The target is RNA polymerase sigma factor SigV from Mariniblastus fucicola, possibly a single domain of it.

Target sequence: MTQPITASELAQLLDLHANPLRLFAAQWSNSPDDCVQEAFVQLAAQTFKPEQPLSWLYQVVRRRALNDLRGSKRRTDRERQIARPDLVTSNPADQLMVHEEHQRIQKSLDSLPAESRELIVLRIWSGLKWSEIGELTGCSSSAAQRRFVLALSMMKESLESKCLTKRK

Starting nanobody, numbered sequentially rather than by an antibody scheme: QVQLVESGGGLVQPGRSLRLSCAASGYDFSNYAMAWYRQAPGKQRELVASILPEGLTNYADSVKGRFTISRDNGKNTVYLQMNSLKPEDTAVYYCNVGLSDYWGQGTQVTVSS

Backbone model:
Amino acid sequence: MTQPITASELAQLLDLHANPLRLFAAQWSNSPDDCVQEAFVQLAAQTFKPEQPLSWLYQVVRRRALNDLRGSKRRTDRERQIARPDLVTSNPADQLMVHEEHQRIQKSLDSLPAESRELIVLRIWSGLKWSEIGELTGCSSSAAQRRFVLALSMMKESLESKCLTKRK
Amino acid sequence: QVQLVESGGGLVQPGRSLRLSCAASGYDFSNYAMAWYRQAPGKQRELVASILPEGLTNYADSVKGRFTISRDNGKNTVYLQMNSLKPEDTAVYYCNVGLSDYWGQGTQVTVSS
Repeated sequence: MTQPITASELAQLLDLHANPLRLFAAQWSNSPDDCVQEAFVQLAAQTFKPEQPLSWLYQVVRRRALNDLRGSKRRTDRERQIARPDLVTSNPADQLMVHEEHQRIQKSLDSLPAESRELIVLRIWSGLKWSEIGELTGCSSSAAQRRFVLALSMMKESLESKCLTKRK
Repeated sequence: QVQLVESGGGLVQPGRSLRLSCAASGYDFSNYAMAWYRQAPGKQRELVASILPEGLTNYADSVKGRFTISRDNGKNTVYLQMNSLKPEDTAVYYCNVGLSDYWGQGTQVTVSS
């Protein structure tokens, strides 16, 4: 029997996925928190819960984040912010640690094209299967896997370059 | 509901080994990165090791060569094998679903003579 998403289900999705969704949105948008907040508000407003709420959230976030990019492309503004997670726990130490971790992850991704950053974030933290990642990004699951391997390769080279410069 | 339960901590002498386990439930474990963090008294929680869904691993420099993270997707469990333990490894060890707000309760590891 189909029904709206419950408050308990929504809270669990927030706790598990809001941070990965913010990181994902930040690969395209300068306002990742807004993208994620809008997606959860839309999910809570559905008359009937989507069959796959996680895939649905990523689709909505991706659509919004790409729309933000098109708006900012006219201004050629490329600065990215990973905002603090306003929806997250009452523990201040946990909130600070998550923000710092996002910043470290973003730095390792910065030299990559946005499509490659998206695949790394999706594969590592989204919880989506390869078929779902392929559908989201508009390719076959095997193509998504090959693109991920290439993206990792590029990221590894970038990290080695940064590591060599930091040894001083 | 997501649950993470750490076990395997204890008091050991320097140079000995411990194996930590984290039993996970309430989500599709095999599709998520998992991590071990630790927090010593008066210090910030720090990453120790992480493992990707496909098994690729990463380690903090302070534990490379001594610690091994692994996962068993059939048992929904992530492990931390800790060899050649030092007093500096004394901390509460926490399991985390990568980047999420879900943490285990922690298990105490104390390395002392």

Nothing here was measured: every structure and every effect on binding is a computed prediction.

## Design 1: G55E

Would one anticipate a drop in predicted binding with G55E, in the nanobody's CDR2?

Result: No, comparable binding is expected. Neither glycine nor glutamate makes lasting contact with the target, so the added charge has no evident partner. The nanobody's Leu99 loses its packing against target Glu101, at little apparent cost. The starting sequence remains the incumbent, the best design so far.

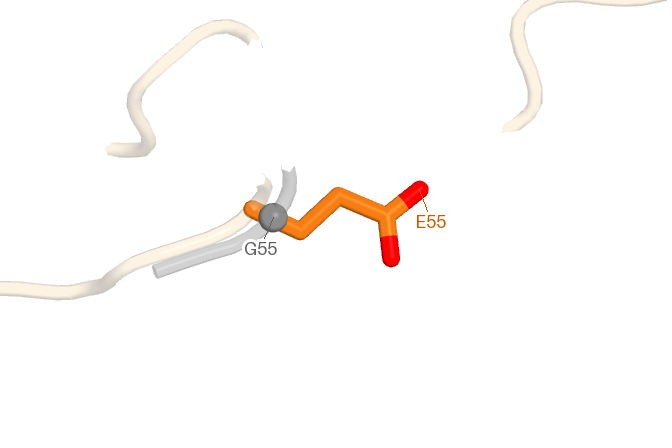
G55E, with no target residue near enough to draw; close-ups show the old side chain in gray, the new in orange and target residues in blue. The close-ups each come from a single predicted structure, whose polar contacts are dashed; the text counts only contacts that most of the models share.

## Design 2: S100Y

Does S100Y, in CDR3, reduce predicted binding to the target?

Result: Yes, it reduces it greatly. Ser100 rests against Leu16 on a target helix, but with tyrosine there, no reliable bound structure emerges. A large ring may simply not fit where serine does. The mutation is dropped.

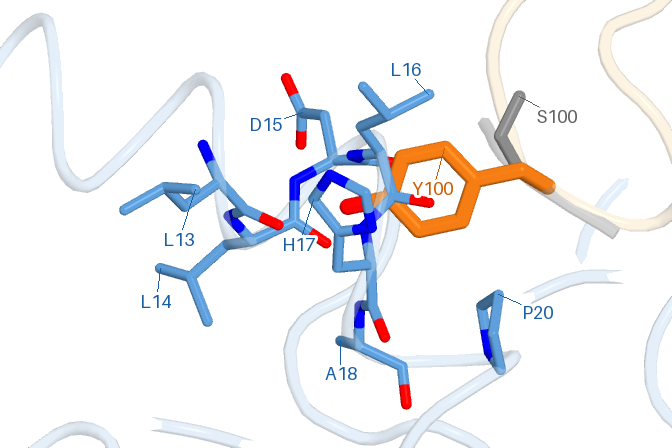
S100Y laid onto the incumbent's pose, with target residues including Asp15, Leu16, His17 and Pro20.

## Design 3: D101R

Would D101R, also in CDR3, hurt how this binder sticks to the target?

Result: No, it is predicted to help. The nanobody's Asp101 forms a backbone-to-backbone hydrogen bond with target Asp15, but this puts like charges close together. Arginine keeps the bond, forms a salt bridge with Asp15 and hydrogen-bonds to the backbone of Val88 in a target loop.

Replacing repulsion with attraction probably outweighs the losses: the hydrogen bond from position 101 to target Asn19, framework Arg45's salt bridge to target Asp94, and Leu99's packing on target Glu101. D101R joins the incumbent.

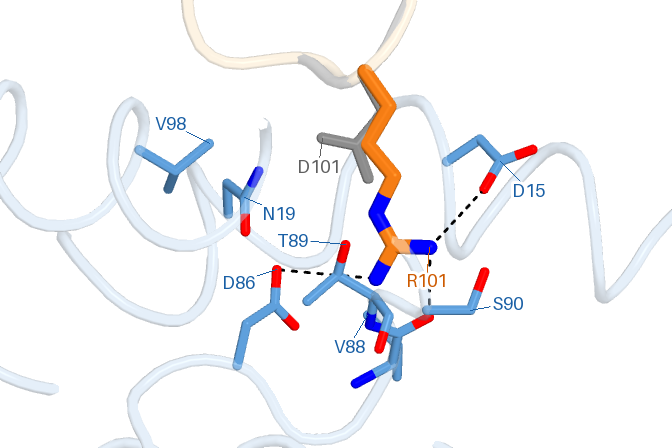
D101R with target residues including Asp15, Asn19 and Val88.

## Design 4: R101Y

Is the R101Y variant predicted to bind less well than the new incumbent?

Result: No, similar binding is predicted. Tyrosine gives up the salt bridge and the bond to target Val88 but keeps the backbone bond to Asp15. It packs against the target's Asp15, Asn19, Ser90 and Val98 and hydrogen-bonds to Asn19. Broader packing seems able to stand in for charge pairing. With no clear gain, Arg101 stays.

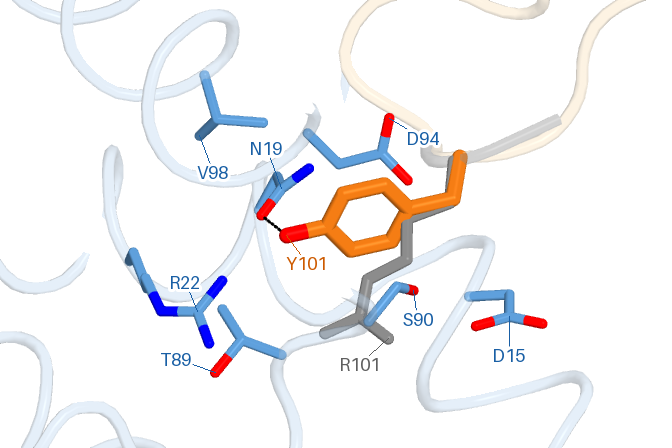
R101Y with target residues including Asp15, Asn19, Ser90 and Val98.

## Design 5: P53D

Does P53D, in CDR2, weaken binding in the prediction?

Result: Yes, it weakens it. Pro53 only grazes target Arg123 and Ile124. Aspartate gains a salt bridge to Arg123, but the nanobody's Ala33 stops packing on Ile124. Proline's rigidity may hold the loop in a useful shape, and Arg123 already has a partner in the nanobody's Glu54, so another may add little. Pro53 is retained.

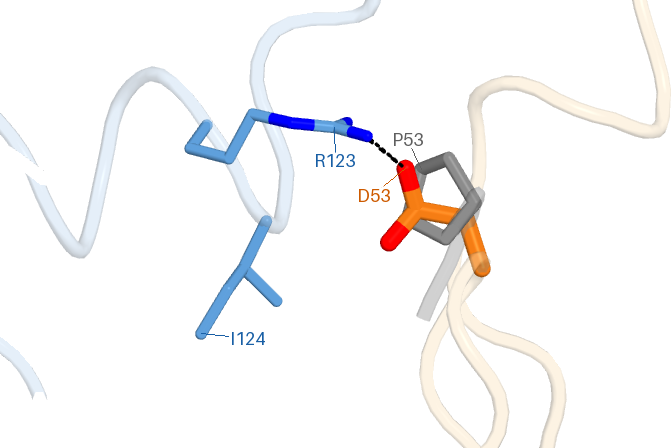
P53D beside target Arg123 and Ile124.

## Design 6: S100D

Would S100D hurt the way CDR3 holds the target?

Result: Yes, it is predicted to hurt badly. Serine's contact with target Leu16 gives way to a complex that cannot be modelled with confidence. Aspartate is much smaller than tyrosine but still larger than serine, and its charge may sit poorly near the target's Asp15 and Glu101. The incumbent is unchanged.

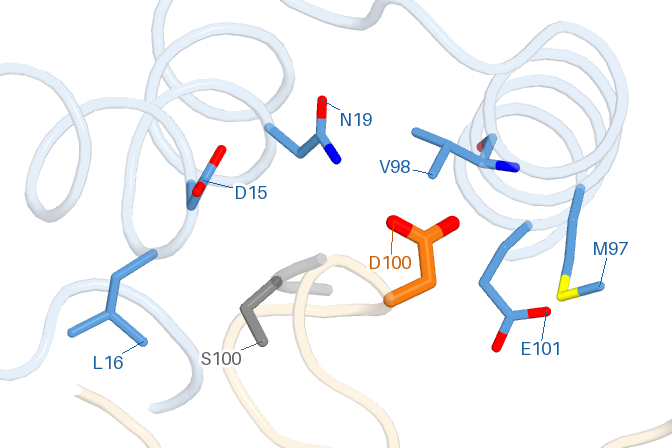
S100D superimposed on the incumbent's pose, with target residues including Asp15, Leu16 and Glu101.

## Design 7: R101K

Would one anticipate lower predicted affinity from R101K, which conserves the positive charge in CDR3?

Result: Yes, weaker binding is predicted. Lysine keeps the backbone bond and packing with target Asp15, but forms neither the salt bridge nor the bond to target Val88. Charge alone appears insufficient. Arginine's flat tip can donate hydrogen bonds in several directions and tyrosine offers a broad packing surface, whereas lysine seems to match neither. Arg101 stays.

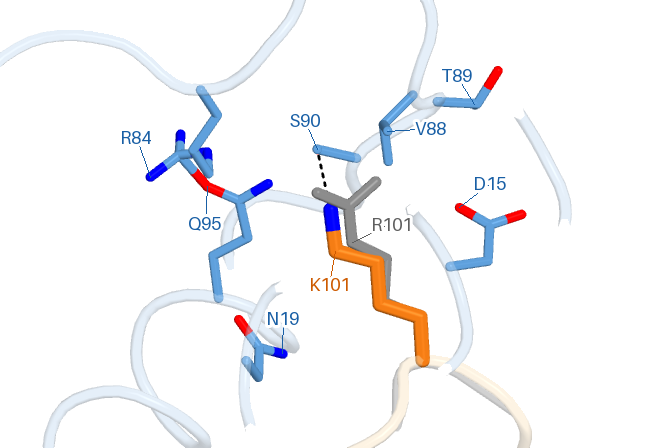
R101K with target residues including Asp15, Val88 and Ser90.

## Design 8: G26F

Does G26F, in CDR1, reduce the modelled binding?

Result: No, predicted binding holds. Gly26 brushes target Gln12, while phenylalanine finds no stable partner. Elsewhere, the nanobody's Val2 gains contact with target Leu16, Tyr102 loses its packing on target Asp15 and Leu16, and Arg101 loses its bond to target Val88. These shifts may cancel out, and the mutation is not kept.

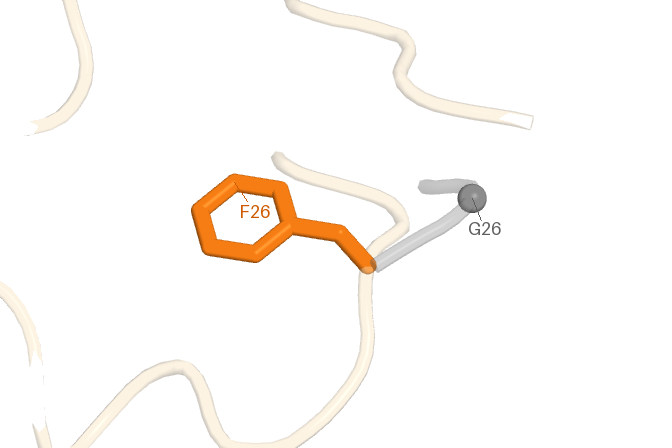
G26F, with no target residue close enough to be drawn.

## Design 9: Y32D

Would Y32D, further along CDR1, hurt how the nanobody sticks?

Result: Yes, it is predicted to hurt a great deal. Tyr32 spans separate stretches of the target, packing on helical Leu16 and His17 and on Gly127 in a loop, and it hydrogen-bonds to His17. With aspartate, no dependable binding mode is found. A short, charged side chain probably cannot bridge this gap. Tyr32 is retained.

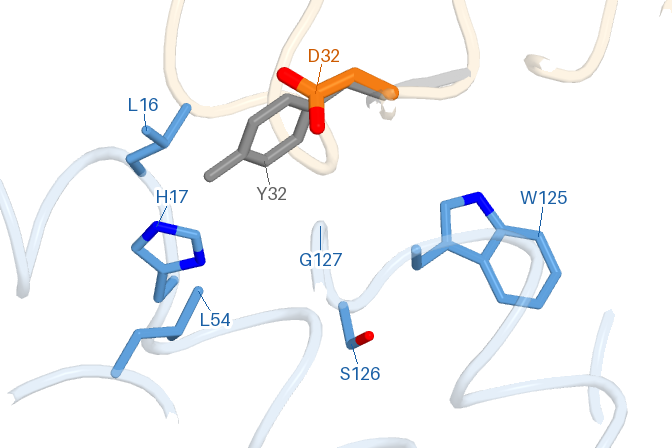
Y32D laid onto the incumbent's pose, with target residues including Leu16, His17 and Gly127.

## Design 10: S100V

Would one anticipate poorer modelled binding with S100V, a small nonpolar substitution in CDR3?

Result: Yes, much poorer binding is expected. Valine might seem a natural partner for target Leu16, where serine packs, yet its placement on the target is too uncertain to interpret. Aromatic, acidic and branched replacements are all larger than serine and all fare badly, which suggests a tight space or a loop shape that depends on serine. Ser100 stays.

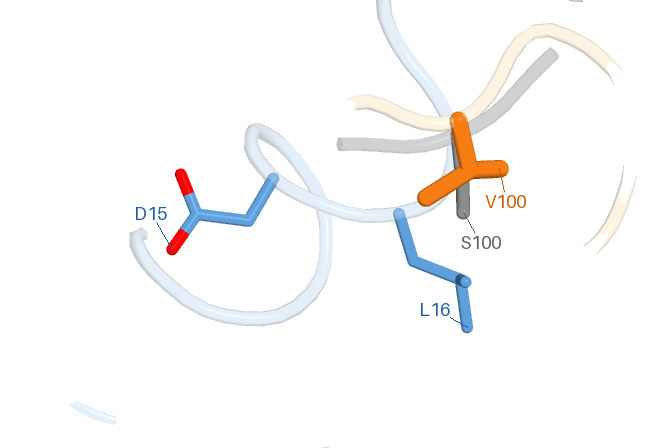
S100V beside target Asp15 and Leu16.

## Design 11: Y102V

Does Y102V, at the end of CDR3, reduce predicted binding?

Result: No, it increases it greatly. Valine packs on target Asp15 and Leu16, just as tyrosine does. The nanobody's Val2 now reaches Leu16, while Tyr32 loses contact with it and Arg101 loses its bond to target Val88.

A compact side chain may let the nanobody settle more snugly around Leu16. However, Val2 makes the same contact in G26F without benefit, so the contacts do not fully explain the gain. Y102V joins D101R in the incumbent.

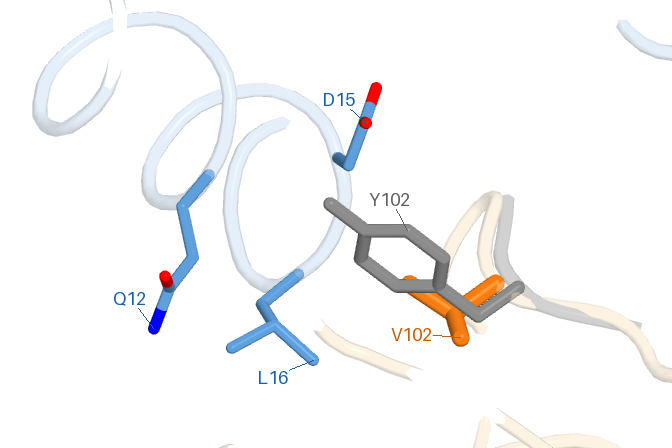
Y102V with target Gln12, Asp15 and Leu16.

## Design 12: R101P

Would R101P, next to the new valine, hurt binding?

Result: Yes, it is predicted to hurt severely. In the incumbent, Arg101 has its backbone bond and salt bridge to target Asp15, bonds to the backbone of target Leu14 and packs on target Ser90. Proline only skims the target's Asp15, Asn19, Asp94 and Val98. The damage spreads, as the nanobody's Val2, Val102 and Trp103 lose packing on target Gln12, Leu16 and Met97, respectively.

Proline has no backbone NH and restricts the chain's shape, which probably breaks the backbone pairing that every other residue tried here preserves. Arg101 stays.

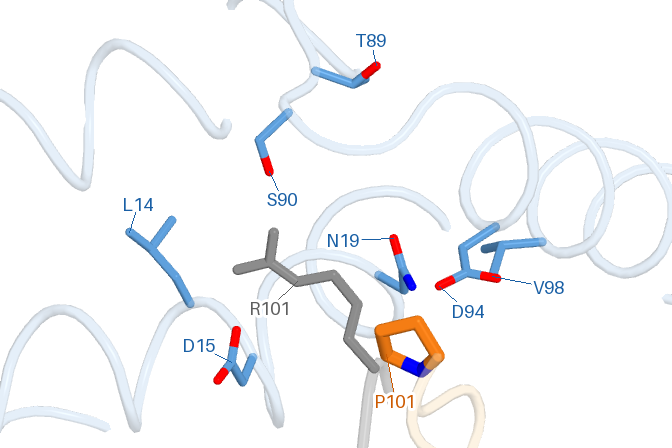
R101P with target residues including Leu14, Asp15, Asn19, Asp94 and Val98.

## Design 13: Y27Q

Is the CDR1 variant Y27Q predicted to bind less well than the incumbent?

Result: No, about equal binding is expected. Tyrosine and glutamine both make only glancing contact with target Leu16, so the ring seems dispensable. The nanobody's Phe29 gains packing on Leu16, but Val97 loses it, Tyr32 loses its bond to target His17 and Leu99 leaves target Pro20. Arg101 also comes near the like-charged target Arg22. The reshuffle brings no net gain, and Tyr27 is kept.

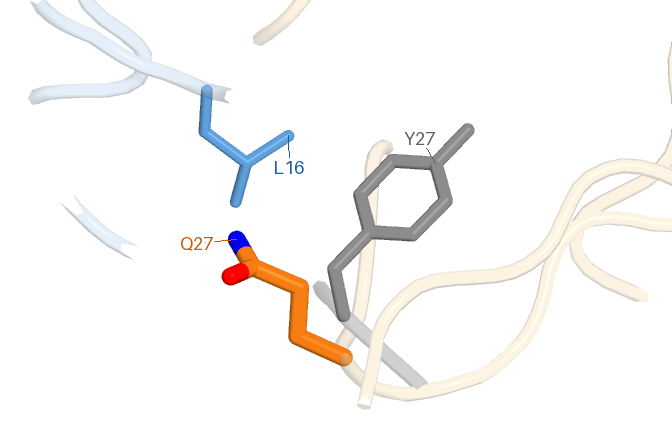
Y27Q beside target Leu16.

## Design 14: L52Y

Does L52Y, in CDR2, lower the predicted affinity?

Result: No, it raises it. Leu52 packs on target Ile124, while tyrosine reaches both Ile124 and Trp125. Its neighbours also engage, Pro53 packing on Ile124 and Glu54 on target Phe148. The larger ring probably covers this hydrophobic helical patch more fully and helps seat the loop. L52Y is carried into the incumbent.

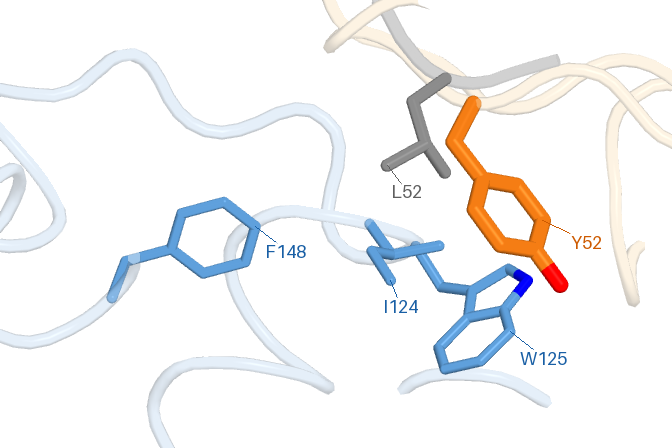
L52Y with target Ile124, Trp125 and Phe148.

## Design 15: V102Y

Would V102Y, restoring the original CDR3 residue now that Tyr52 is in place, hurt binding?

Result: Yes, it is predicted to hurt. Either residue packs on target Asp15 and Leu16. With tyrosine, the nanobody's Tyr32 regains Leu16 while Val2 loses it, reversing the earlier exchange, and Leu56 loses contact with target Leu152. The preference for valine thus holds with either residue at position 52, perhaps because the ring crowds its neighbours. Val102 stays.

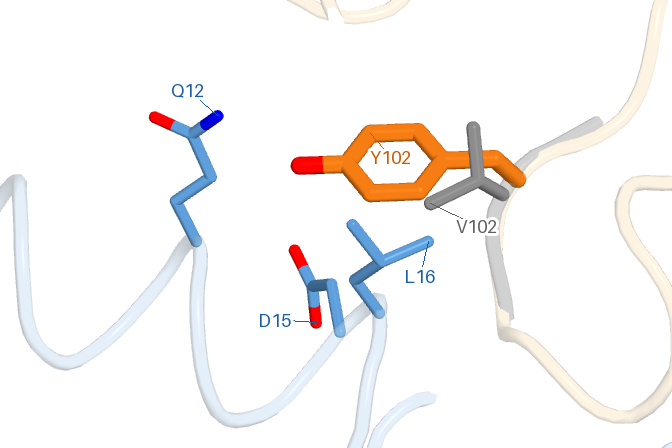
V102Y with target Gln12, Asp15 and Leu16.

## Design 16: N31L

Would one anticipate a loss of computed affinity with N31L, in CDR1?

Result: No, comparable binding is predicted. Asn31 hydrogen-bonds to target Arg123 and packs on target Gly127, and leucine keeps only the packing. The nanobody's Ala33 also loses its packing on target Ile124. The hydrogen bond seems to contribute little, perhaps because water competes for it. The incumbent keeps Asn31.

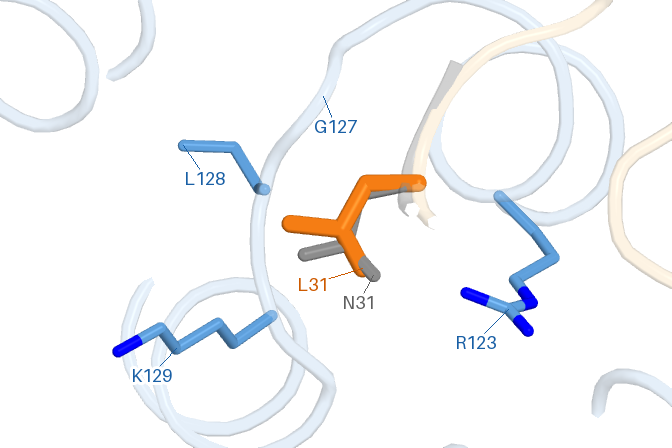
N31L with target Arg123, Gly127, Leu128 and Lys129.

## Design 17: Y27R

Does Y27R, in CDR1, reduce predicted binding to the target?

Result: Yes, it reduces it sharply. Tyr27 makes only faint contact with target Leu16, yet arginine leaves no trustworthy model of the complex. The contacts do not explain this. Since glutamine is tolerated, arginine's charge or length is a likelier cause than the missing ring. The mutation is dropped.

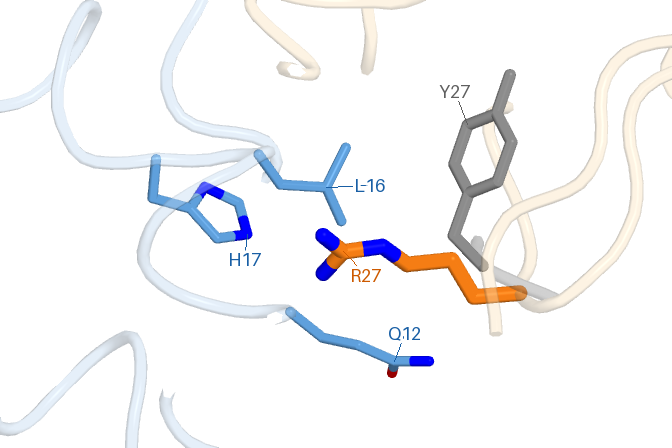
Y27R laid onto the incumbent's pose, with target Gln12, Leu16 and His17.

## What the predictions favor

The best design carries L52Y, D101R and Y102V. It is predicted to bind far better than the starting nanobody, and its interface is modelled with confidence.

Final sequence: QVQLVESGGGLVQPGRSLRLSCAASGYDFSNYAMAWYRQAPGKQRELVASIYPEGLTNYADSVKGRFTISRDNGKNTVYLQMNSLKPEDTAVYYCNVGLSRVWGQGTQVTVSS

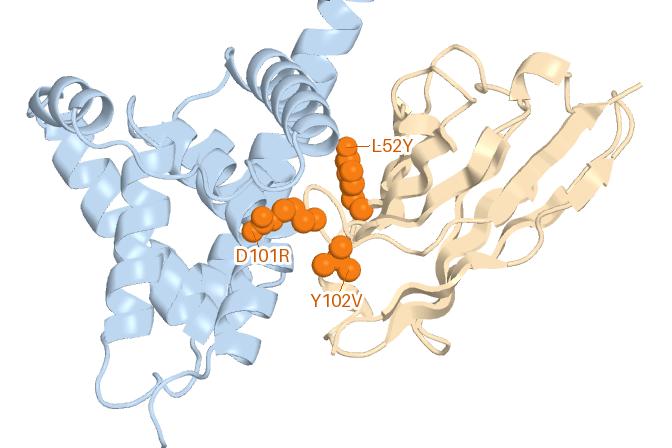
The final complex, with the target in pale blue, the nanobody in pale orange and the side chains that differ from the start as orange spheres.

Around the target helix bearing Asp15 and Leu16, the predictions favor a close-fitting CDR3: serine at 100, compact valine at 102, and a residue at 101 that preserves the backbone bond to Asp15. Arginine suits 101, and tyrosine does about as well in the one background tested.

At the target's Arg123 to Gly127, they favor tyrosine at 52 against Ile124 and Trp125, proline at 53, and Tyr32 bridging from Gly127 to His17. The models also have the nanobody's Ala33 bonded to the Ile124 backbone, Glu54 paired with Arg123, Leu99 among the target's Pro20, Ile105 and Trp125, and framework Tyr37, Arg45 and Trp103 on target Met97, though none of these is tested by mutation.

Nanobody positions 26, 31 and 55 tolerate the substitutions tried but gain nothing from them. The predictions argue against side chains larger than serine at 100; proline, lysine or aspartate at 101; tyrosine at 102; aspartate at 32 or 53; and arginine at 27.